# Side-chain requirements for a minibinder against a fungal peptidase A2 domain

A surface that mixes exposed strand backbone, nonpolar side chains and charged groups poses a particular problem for a helical binder. The binder must cover the nonpolar parts closely without stranding the polar groups that it separates from water, and, because its own backbone is largely occupied with helical hydrogen bonds, it must do so mostly with side chains. Such a surface was examined here on the peptidase A2 domain-containing protein of Rhizophagus irregularis, using a 64-residue minibinder. Nothing was measured in the laboratory: the structures and the effects of the mutations were all computed.

Target sequence: MPDDSDVKSKDLYEKVSEILNVKYLSDTTQELDEVNGILYGYSNRFFGVMTMNINDKIKNLIFLIDTGSPKTYITKEVLDSCLPNITNTYNPFSVILNKRHIAVNVSPVGSTFSDLNILGTDYMSVYRAKLDADFKQKILVLNLSLVIETKSNHSIFE

Starting binder sequence: MIEDLFDKYGFTPEAREAARKLYEKLVSQGMEPEEAIAMIESYYLNFEGDQEELKNFIESLLAQ

The two are predicted to dock like this:
């Protein structure tokens, strides 16, 4: 198979970021709720924009949306740059992705996708995801439920 | 409800006790019950090990 179907860390910073109009690992003030993304490359791999909240600092991330992965992973780069206080990575640890708690693992060193954040079926099942992918337009939306409550007067009851 | 989660995944009595303590800790710290259940479910789904190892892992989270 041609190796051009693989996505590397460089592609997150450059090609995928450009298409999604987001700067990978940049700061933002707005947490996302749903995942908006693209089908990328000859293999039509699903990449979506997510936010990670670290003590009210919010980072833009790009995830491979992978219905074949039972687990959600972050890269060592994300760990080292964004989560310096996490020292035990043999067990899963909690992060906040798109306003939702998820226990994650770090991508195994030397794995095929070690350069990619992977959103697995763990996250999708816990948050009752609905994935809508358009293979003609090469766009996707992952709709999610169950968010971390923010106290807002815009709720229909309060 | 947290007990429905334990039944769904077949937690042993010892793992249930540890997970209830974690649930109560998270809620006491201000987490909504539904969020705490989701967080505990995500730990279960991502943990590699048997039920005794799961219990020990959950207990290590309580120590934080």
């Amino acid at each position: 198979m041609p190796d051009d179907s693989d996505v590397k860390s460089k592609d997150l910073y450059e090609k995928v970021s450009e298409i999604l109009n987001v700067k990978y690992l940049s700061d933002t003030t707005q947490e996302l709720d749903e995942v908006n993304g693209i089908l990328y490359g000859y293999s039509n791999r699903f990449f979506g924009v997510m936010t990670m909240n670290i003590n009210d600092k919010i980072k833009n991330l790009i995830f491979l949306i992978d219905t074949g992965s039972p687990k959600t992973y972050i890269t060592k780069e994300v760990l080292d740059s964004c989560l310096p206080n996490i020292t035990n990575t043999y067990n899963p640890f909690s992060v906040i992705l798109n306003k939702r708690h998820i226990a994650v693992n770090v991508s195994p060193v030397g794995s095929t996708f070690s350069d990619l954040n992977i959103l697995g079926t763990d996250y999708m099942s816990v948050y009752r995801a609905k994935l809508d992918a358009d293979f003609k337009q090469k766009i996707l939306v992952l709709n999610l439920s169950l968010v971390i409550e923010t106290k807002s007067n815009h709720s229909i009851f309060e | 409800m947290i007990e429905d989660l334990f039944d769904k995944y077949g937690f042993t009595p010892e793992a249930r006790e540890a997970a209830r303590k974690l649930y109560e800790k998270l809620v006491s710290q201000g987490m909504e019950p539904e969020e705490a259940i989701a967080m505990i479910e995500s730990y279960y789904l991502n943990f590699e090990g048997d039920q005794e190892e799961l219990k020990n892992f959950i207990e290590s989270l309580l120590a934080q």

In the starting model, the binder's third helix lay across the target strand running from His101 to Asn105 and the neighbouring helical residues Asp122, Val126 and Tyr127. Target loops supplied Lys71, Asn91 and Pro92. Each mutant was made from, and compared with, the best design available at that point, called the working design. All mutations refer to the binder.

## The third helix and the flank at Pro92

The first mutant combined Glu41Leu and Asn46Phe, both in the third helix, and was predicted to be about neutral. Leu41 rested against target Val126, as the glutamate had. Asn46 had donated or accepted hydrogen bonds at the target's Ala103 backbone and Asp122; Phe46 gave these up, lay against Lys71, Pro92 and Asn105, and formed a backbone hydrogen bond to Lys71. The binder shifted, bringing its Leu5 to target Phe157 and its Phe47 to Pro92, while Met31 and Tyr43 lost contacts. Gains and losses may have cancelled, and the starting design was retained.

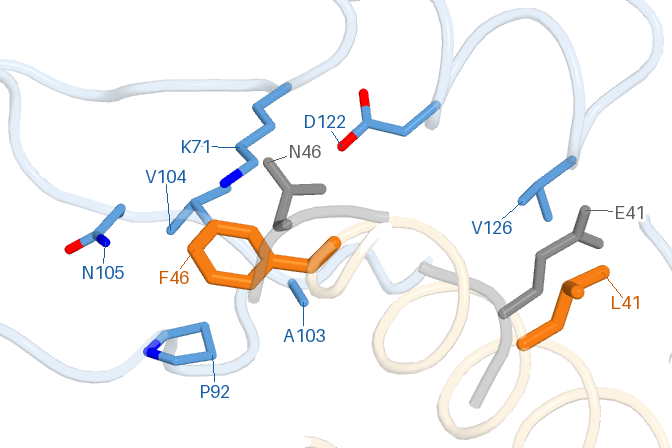
Asn46Phe and Glu41Leu near target Lys71, Pro92, Ala103, Asp122 and Val126, with old side chains in gray, new ones in orange and target residues in blue. Here and below, any dashes link polar atoms that lie close in one sampled model; a bond that most other predictions lack is treated as absent in the text.

With Glu35Asp and Ser42Thr, predicted binding was much weaker. In the third helix, Glu35 had touched target Ile148, while Ser42 sat against Ile102 and hydrogen bonded to the backbone of Ala103. The mutant could not be placed reliably on the target. Threonine keeps the hydroxyl but adds a methyl group, which might crowd a close approach to the strand, although the shortened acid at position 35 could also have contributed.

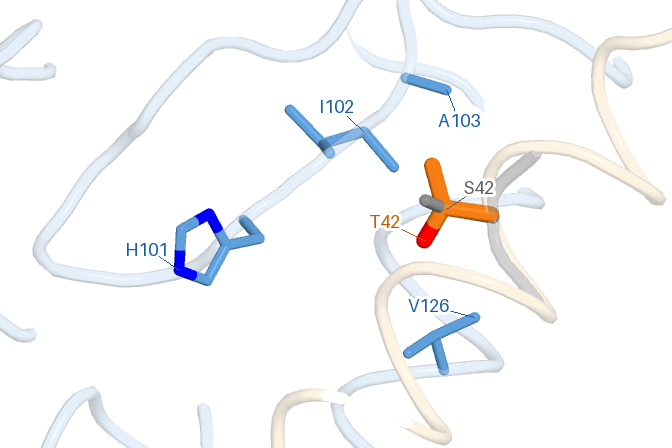
Ser42Thr, overlaid on the earlier design's pose, with target His101, Ile102, Ala103 and Val126.

Met31Thr together with Ser42Trp was predicted to be strongly deleterious. Met31, in the loop before the third helix, had leaned on target His101, and threonine offers less reach. Tryptophan put a large ring system where the serine had met the strand backbone. A clash there was plausible, but no dependable complex emerged and the two effects could not be separated.

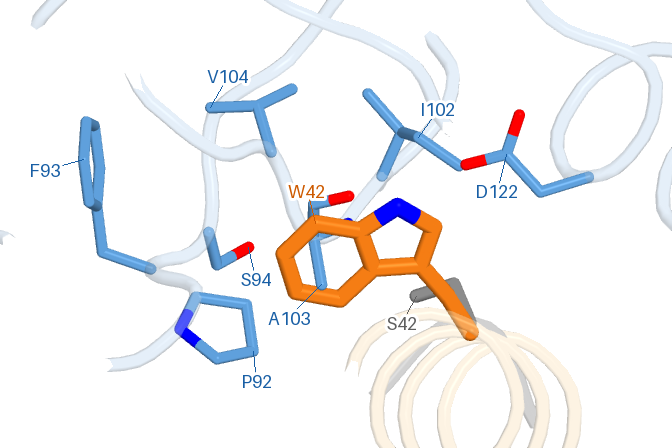
Ser42Trp, superimposed on the earlier pose, among target Pro92, Phe93, Ile102, Ala103 and Asp122.

The modelled interaction became weaker with Tyr43Leu and Phe57Arg. Tyr43 had covered target Pro92, Phe93 and Ala103, and Phe57, from the fourth helix, had met Asn91 and Pro92. Aromatic faces associate well with proline rings, and this mutant removed both, which may explain why its position on the target became uncertain.

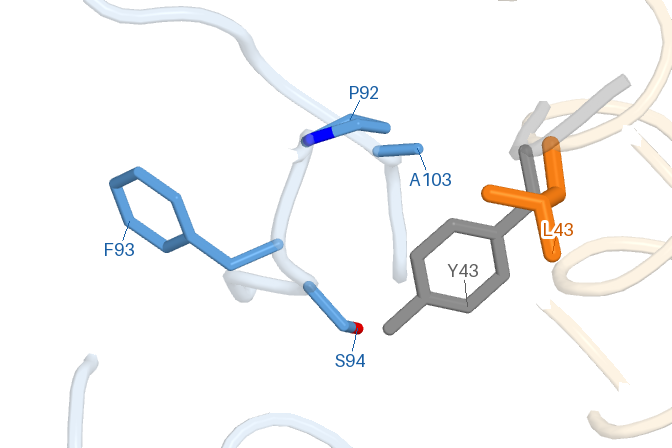
Tyr43Leu beside target Pro92, Phe93, Ser94 and Ala103.

Pairing Glu34Asp with Phe57Asp weakened predicted binding greatly and left no convincing arrangement of the two chains. Glu34, in the third helix, had touched target Leu146. Its shortening was chemically the milder change, since Phe57Asp replaced the ring beside Pro92 with a carboxylate that would be costly to bury. Neither was tested alone.

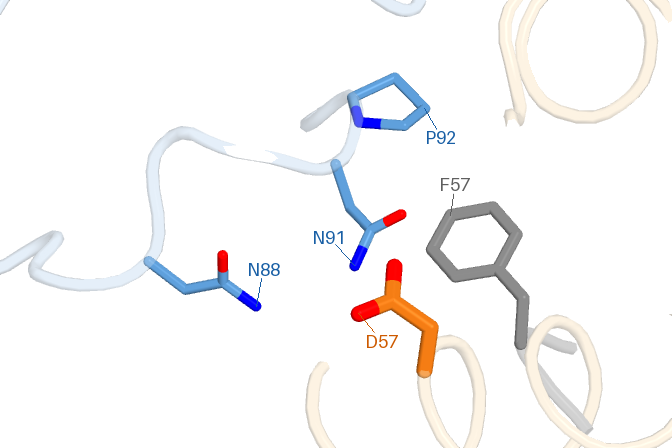
Phe57Asp next to target Asn88, Asn91 and Pro92.

Glu41Met with Phe57Leu was likewise predicted to be highly deleterious, again without a reliable complex. Both new side chains were hydrophobic, and so might have suited target Val126 and Pro92 respectively. Because another nonpolar residue at position 41 had been accommodated in the first mutant, suspicion fell on the loss of the Phe57 ring, though this remained an inference.

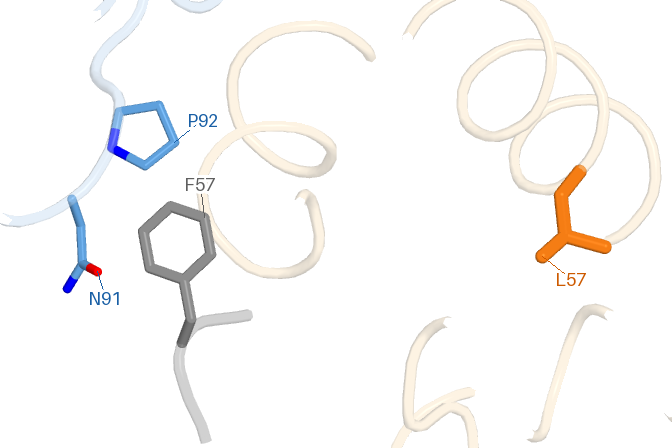
Phe57Leu, placed on the earlier design's pose, with target Asn91 and Pro92.

## Contacts from His101 to Lys71

The combination of Met39Leu and Glu48Asp was predicted to be beneficial. Met39, in the third helix, had contacted target His101, whereas Leu39 reached Ser94 and Ile102 as well. In the loop after that helix, Asp48 preserved the salt bridge to target Lys71 but lacked the additional nonpolar contact that Glu48 had made with it. The branched leucine may have fitted the strand surface better, and the shorter acid may have held the charge pair with less flexibility. Their separate contributions were unknown, and both entered the working design.

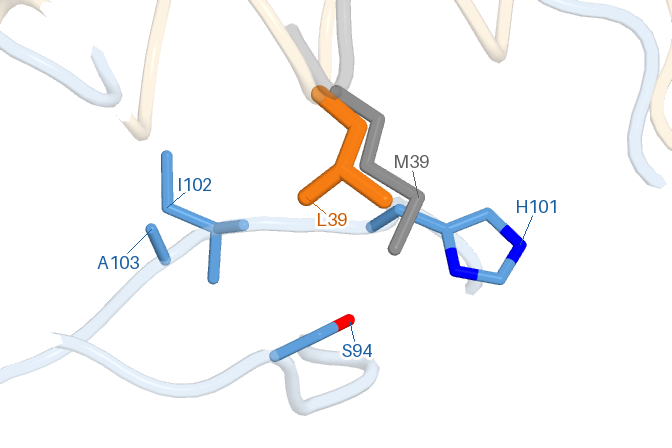
Met39Leu against target Ser94, His101, Ile102 and Ala103.

Glu35Asp, now introduced alone, gave weaker predicted binding. In the working design Glu35 lay against target His101 and Ile148, while Asp35 instead formed a salt bridge with Arg128. The binder moved, so that its Met31 left His101, Glu41 left Val126 and Ala38 exchanged Tyr127 for Val126. The new charge pair, and new contacts from binder Asn46 and Phe47, apparently did not compensate for this displacement.

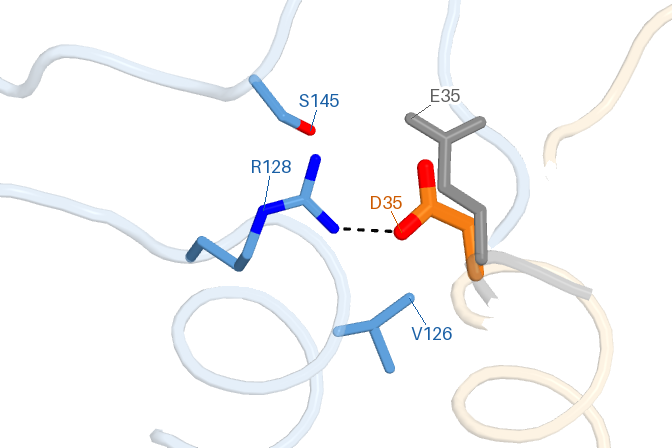
Glu35Asp with target Val126, Arg128 and Ser145, the old binder being overlaid on the new pose.

Leu45Val was predicted to be deleterious. Both side chains touched target Asp122 from the third helix, and the mutant even gained a contact between binder Glu32 and target Ile148, so the contacts did not explain the result. Valine's shorter reach and lower helix propensity were possible causes.

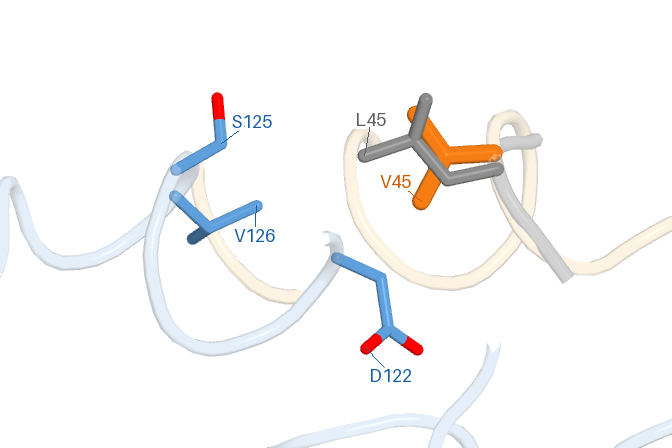
Leu45Val facing target Asp122, Ser125 and Val126.

After the single mutation Tyr43Met, the modelled interaction was far weaker, and the binder had no well-defined placement. Methionine is hydrophobic but lacks the broad, rigid face that tyrosine had presented to target Pro92, Phe93 and Ala103. Together with the earlier leucine mutant, this suggested that nonpolar character alone was insufficient here.

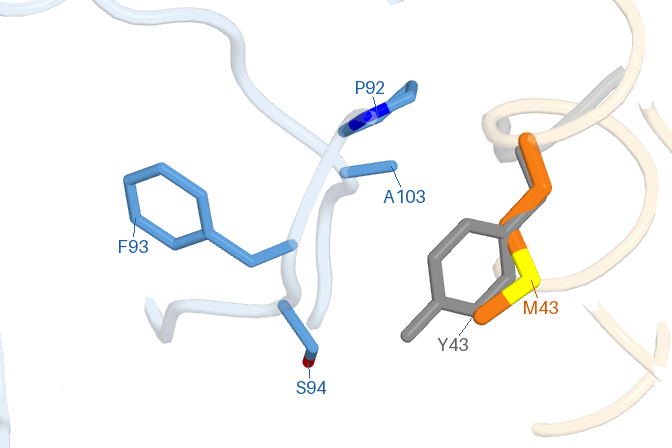
Tyr43Met, mapped onto the earlier pose, near target Pro92, Phe93, Ser94 and Ala103.

Predicted binding weakened with Glu35Gln and Asn46Val. Gln35 left target His101 and Ile148 for Tyr127, hydrogen bonding to Ser145 and the Val126 backbone. Val46 stayed against Lys71 and Pro92 and gained a backbone hydrogen bond to Lys71, but lost those that asparagine had made in the working design with Ala103, Asn105 and Asp122. The binder shifted much as it had with Glu35Asp, again giving up the Met31 and Glu41 contacts. That resemblance implicated position 35 without excluding a cost from the valine.

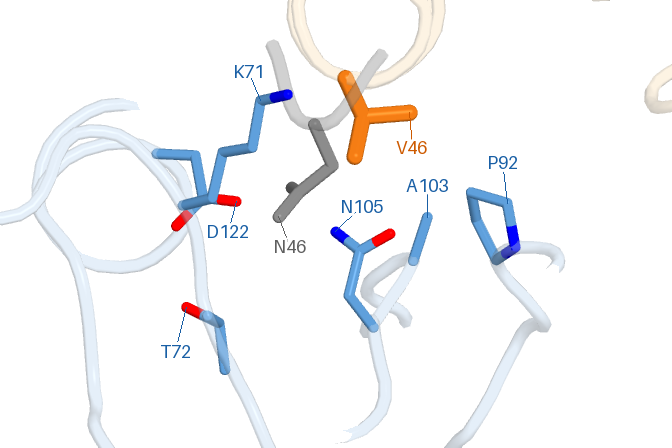
Asn46Val surrounded by target Lys71, Pro92, Ala103, Asn105 and Asp122.

The double charge reversal Glu34Lys and Glu35Lys was predicted to be severely deleterious. Glu34 no longer had a persistent partner on the target, but Glu35 still met His101 and Ile148. No trustworthy complex was obtained. Two added positive charges might have been unwelcome in a region that included target Arg128, or the loss of the Glu35 contacts might have been enough.

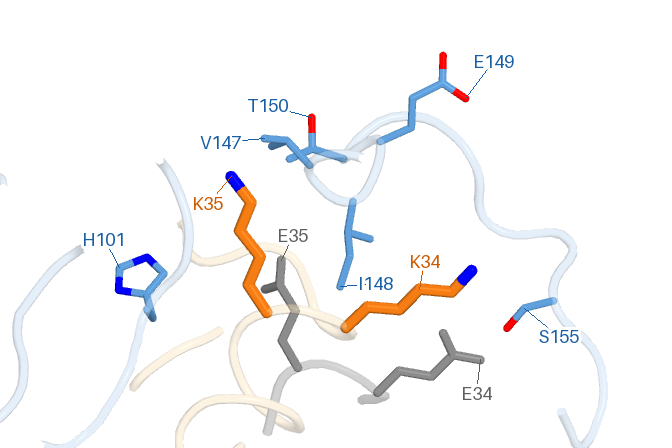
Glu35Lys and Glu34Lys near target His101, Val147, Ile148 and Glu149.

Asn46His made the modelled interaction stronger. Histidine relinquished the hydrogen bonds to target Ala103 and Asp122, kept the one to Asn105, lay against Pro92 and Asn105, and formed a backbone hydrogen bond to Lys71. That backbone bond had also appeared with phenylalanine and valine, so it was unlikely to be the whole explanation. Of the residues tried, only histidine combined a flat ring with side-chain hydrogen bonding, which plausibly suited a site lined by both a proline and an amide. The mutation was carried forward.

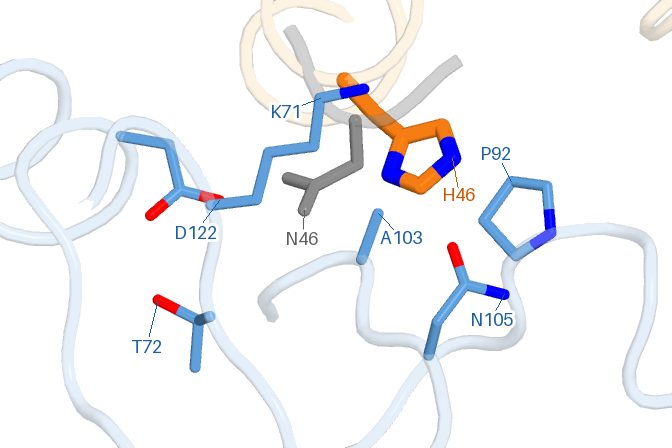
Asn46His with target Lys71, Pro92, Ala103, Asn105 and Asp122.

## The loop before the third helix and its neighbours

Met31Leu, accompanied by Leu61Ser, was predicted to be beneficial. Leu31 leaned on target His101 just as methionine had, and position 61, in the fourth helix, made no lasting target contact before or after. The contacts therefore offered no explanation. A less flexible side chain against His101, or an indirect effect through the fourth helix, might have been responsible. Both mutations joined the working design.

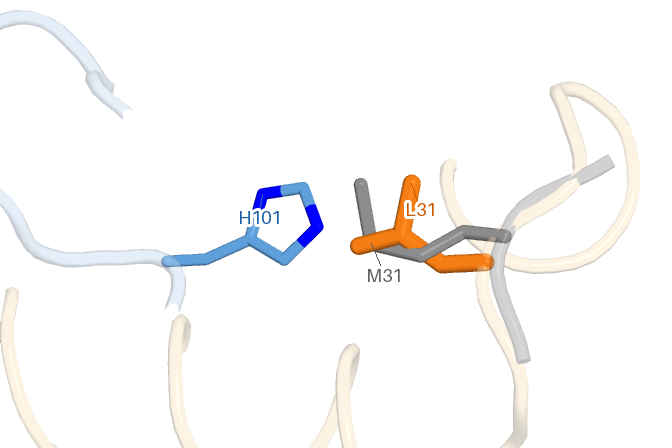
Met31Leu beside target His101.

With Leu31Asp and Ser42Gln, predicted binding fell sharply and the binder could not be positioned with any certainty. Aspartate removed the nonpolar cover from target His101. Glutamine can form hydrogen bonds, but was probably too long to reproduce the serine's approach to Ile102 and the Ala103 backbone. Every replacement of Ser42 had been larger and had fared very poorly in the predictions, though always alongside another mutation.

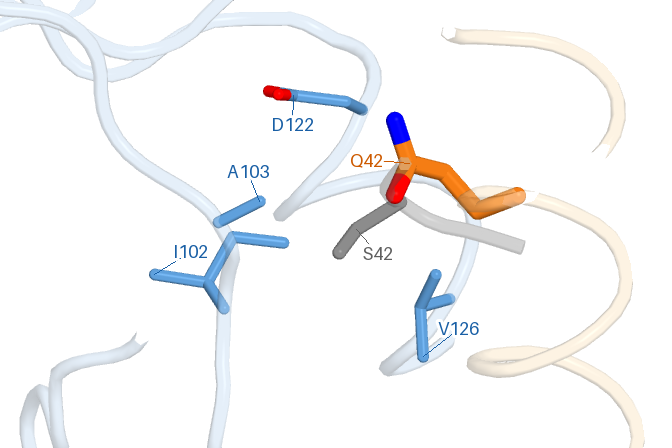
Ser42Gln near target Ile102, Ala103, Asp122 and Val126.

The mutant carrying Leu31Met and Phe47Arg had a much weaker modelled interaction, with no credible placement. Methionine at position 31 had contacted target His101 in earlier working designs, so its return seemed unlikely to account for so large a loss. Phe47, at the end of the third helix, by now rested on target Pro92, and exchanging its ring for a flexible cation not far from target Lys71 was the likelier cause.

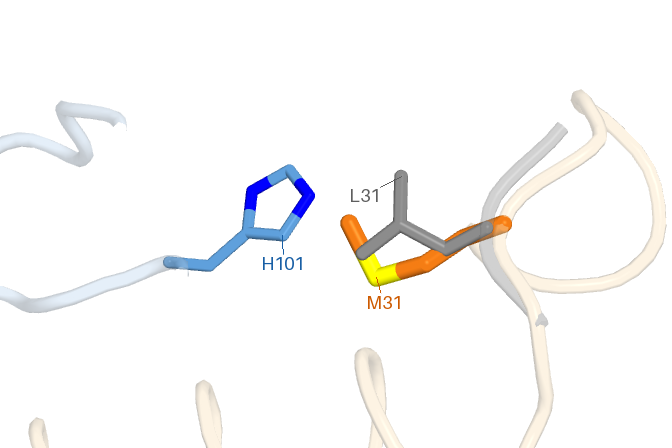
Leu31Met, superimposed on the earlier design's pose, with target His101.

Glu32Gln was predicted to be essentially neutral. The glutamate in this loop had no consistent target partner, whereas glutamine reached Ile148. The added contact was evidently too peripheral to matter much, and the working design was unchanged.

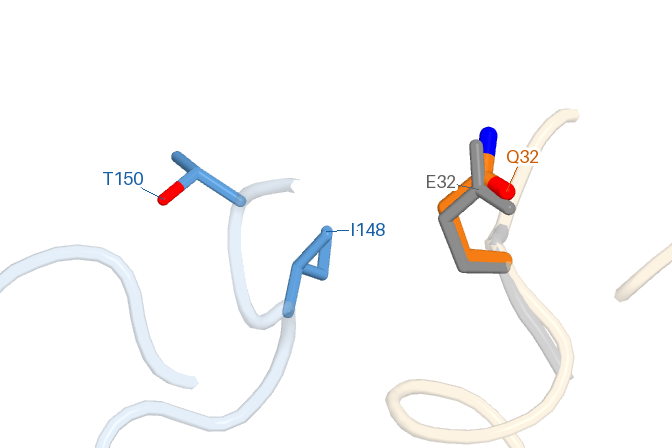
Glu32Gln near target Ile148 and Thr150.

For Glu35His, predicted binding was far weaker. Glu35 now lay against target His101 and Val147, and histidine kept the His101 contact while trading Val147 for Ile148. So modest a rearrangement did not account for the size of the effect. Considered with the aspartate, glutamine and lysine mutants, it suggested that both the length and the negative charge of glutamate mattered.

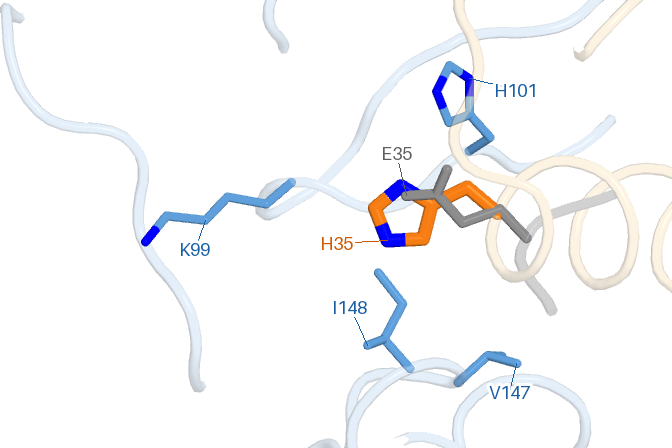
Glu35His among target Lys99, His101, Val147 and Ile148.

Glu32Val left the modelled interaction about the same. Where glutamate had made no regular contact, valine only grazed target Ile148, and binder Glu35 lost its contact with Val147. Position 32 thus appeared indifferent to charged, polar or nonpolar side chains, and the mutation was not adopted.

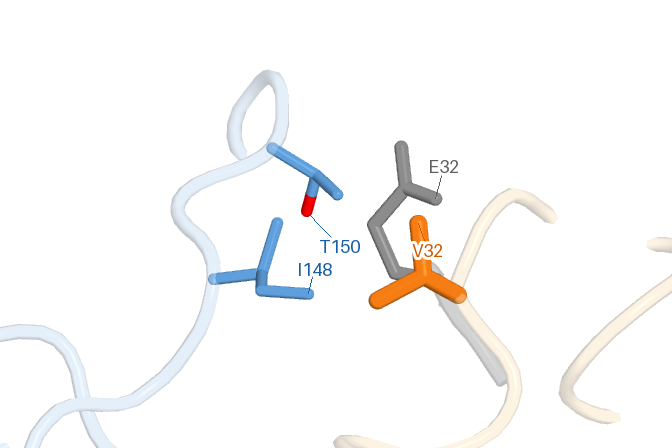
Glu32Val near target Ile148 and Thr150.

## The interface as a whole

The best design carried Met31Leu, Met39Leu, Asn46His, Glu48Asp and Leu61Ser. Its interface was modelled with confidence, and its predicted binding was far stronger than that of the starting design.

Final binder sequence: MIEDLFDKYGFTPEAREAARKLYEKLVSQGLEPEEAIALIESYYLHFDGDQEELKNFIESSLAQ

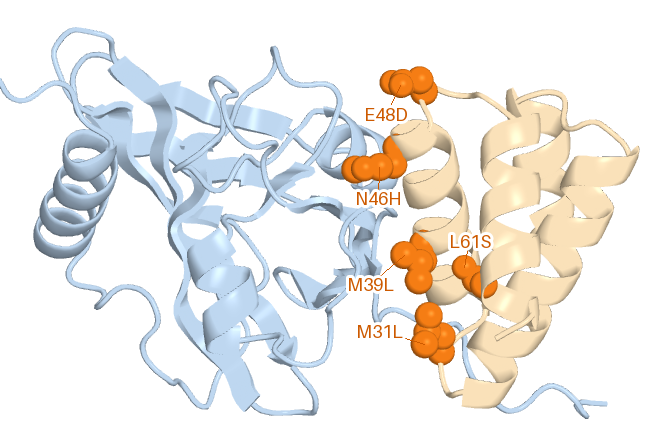
The final complex, with the target in pale blue, the binder in pale orange and the side chains that differ from the start as orange spheres.

The predictions favored a binder whose third helix carried most of the interface, with a cluster of rings around target Pro92: Tyr43, His46, Phe47 and, from the fourth helix, Phe57. The evidence was most direct for Tyr43 and for His46, whose ring also hydrogen bonded to target Asn105. Along the strand, they favored a small hydroxyl-bearing residue at position 42 for the Ala103 backbone, and leucines at positions 31 and 39 around His101, although these preferences came from paired mutations. Glutamate was preferred at position 35, leucine over valine at position 45 opposite Asp122, and an acid at position 48 was present to pair with Lys71 in every working design. Binder Ala38 and Glu41 completed the interface at target Tyr127 and Val126, while position 32 was permissive.

The changes that the predictions disfavored were aliphatic or charged replacements for the aromatic residues near Pro92, added bulk at position 42, and every substitution tried at position 35. A new salt bridge or hydrogen bond was no assurance of stronger predicted binding, particularly when the helix moved from its original seat to form it.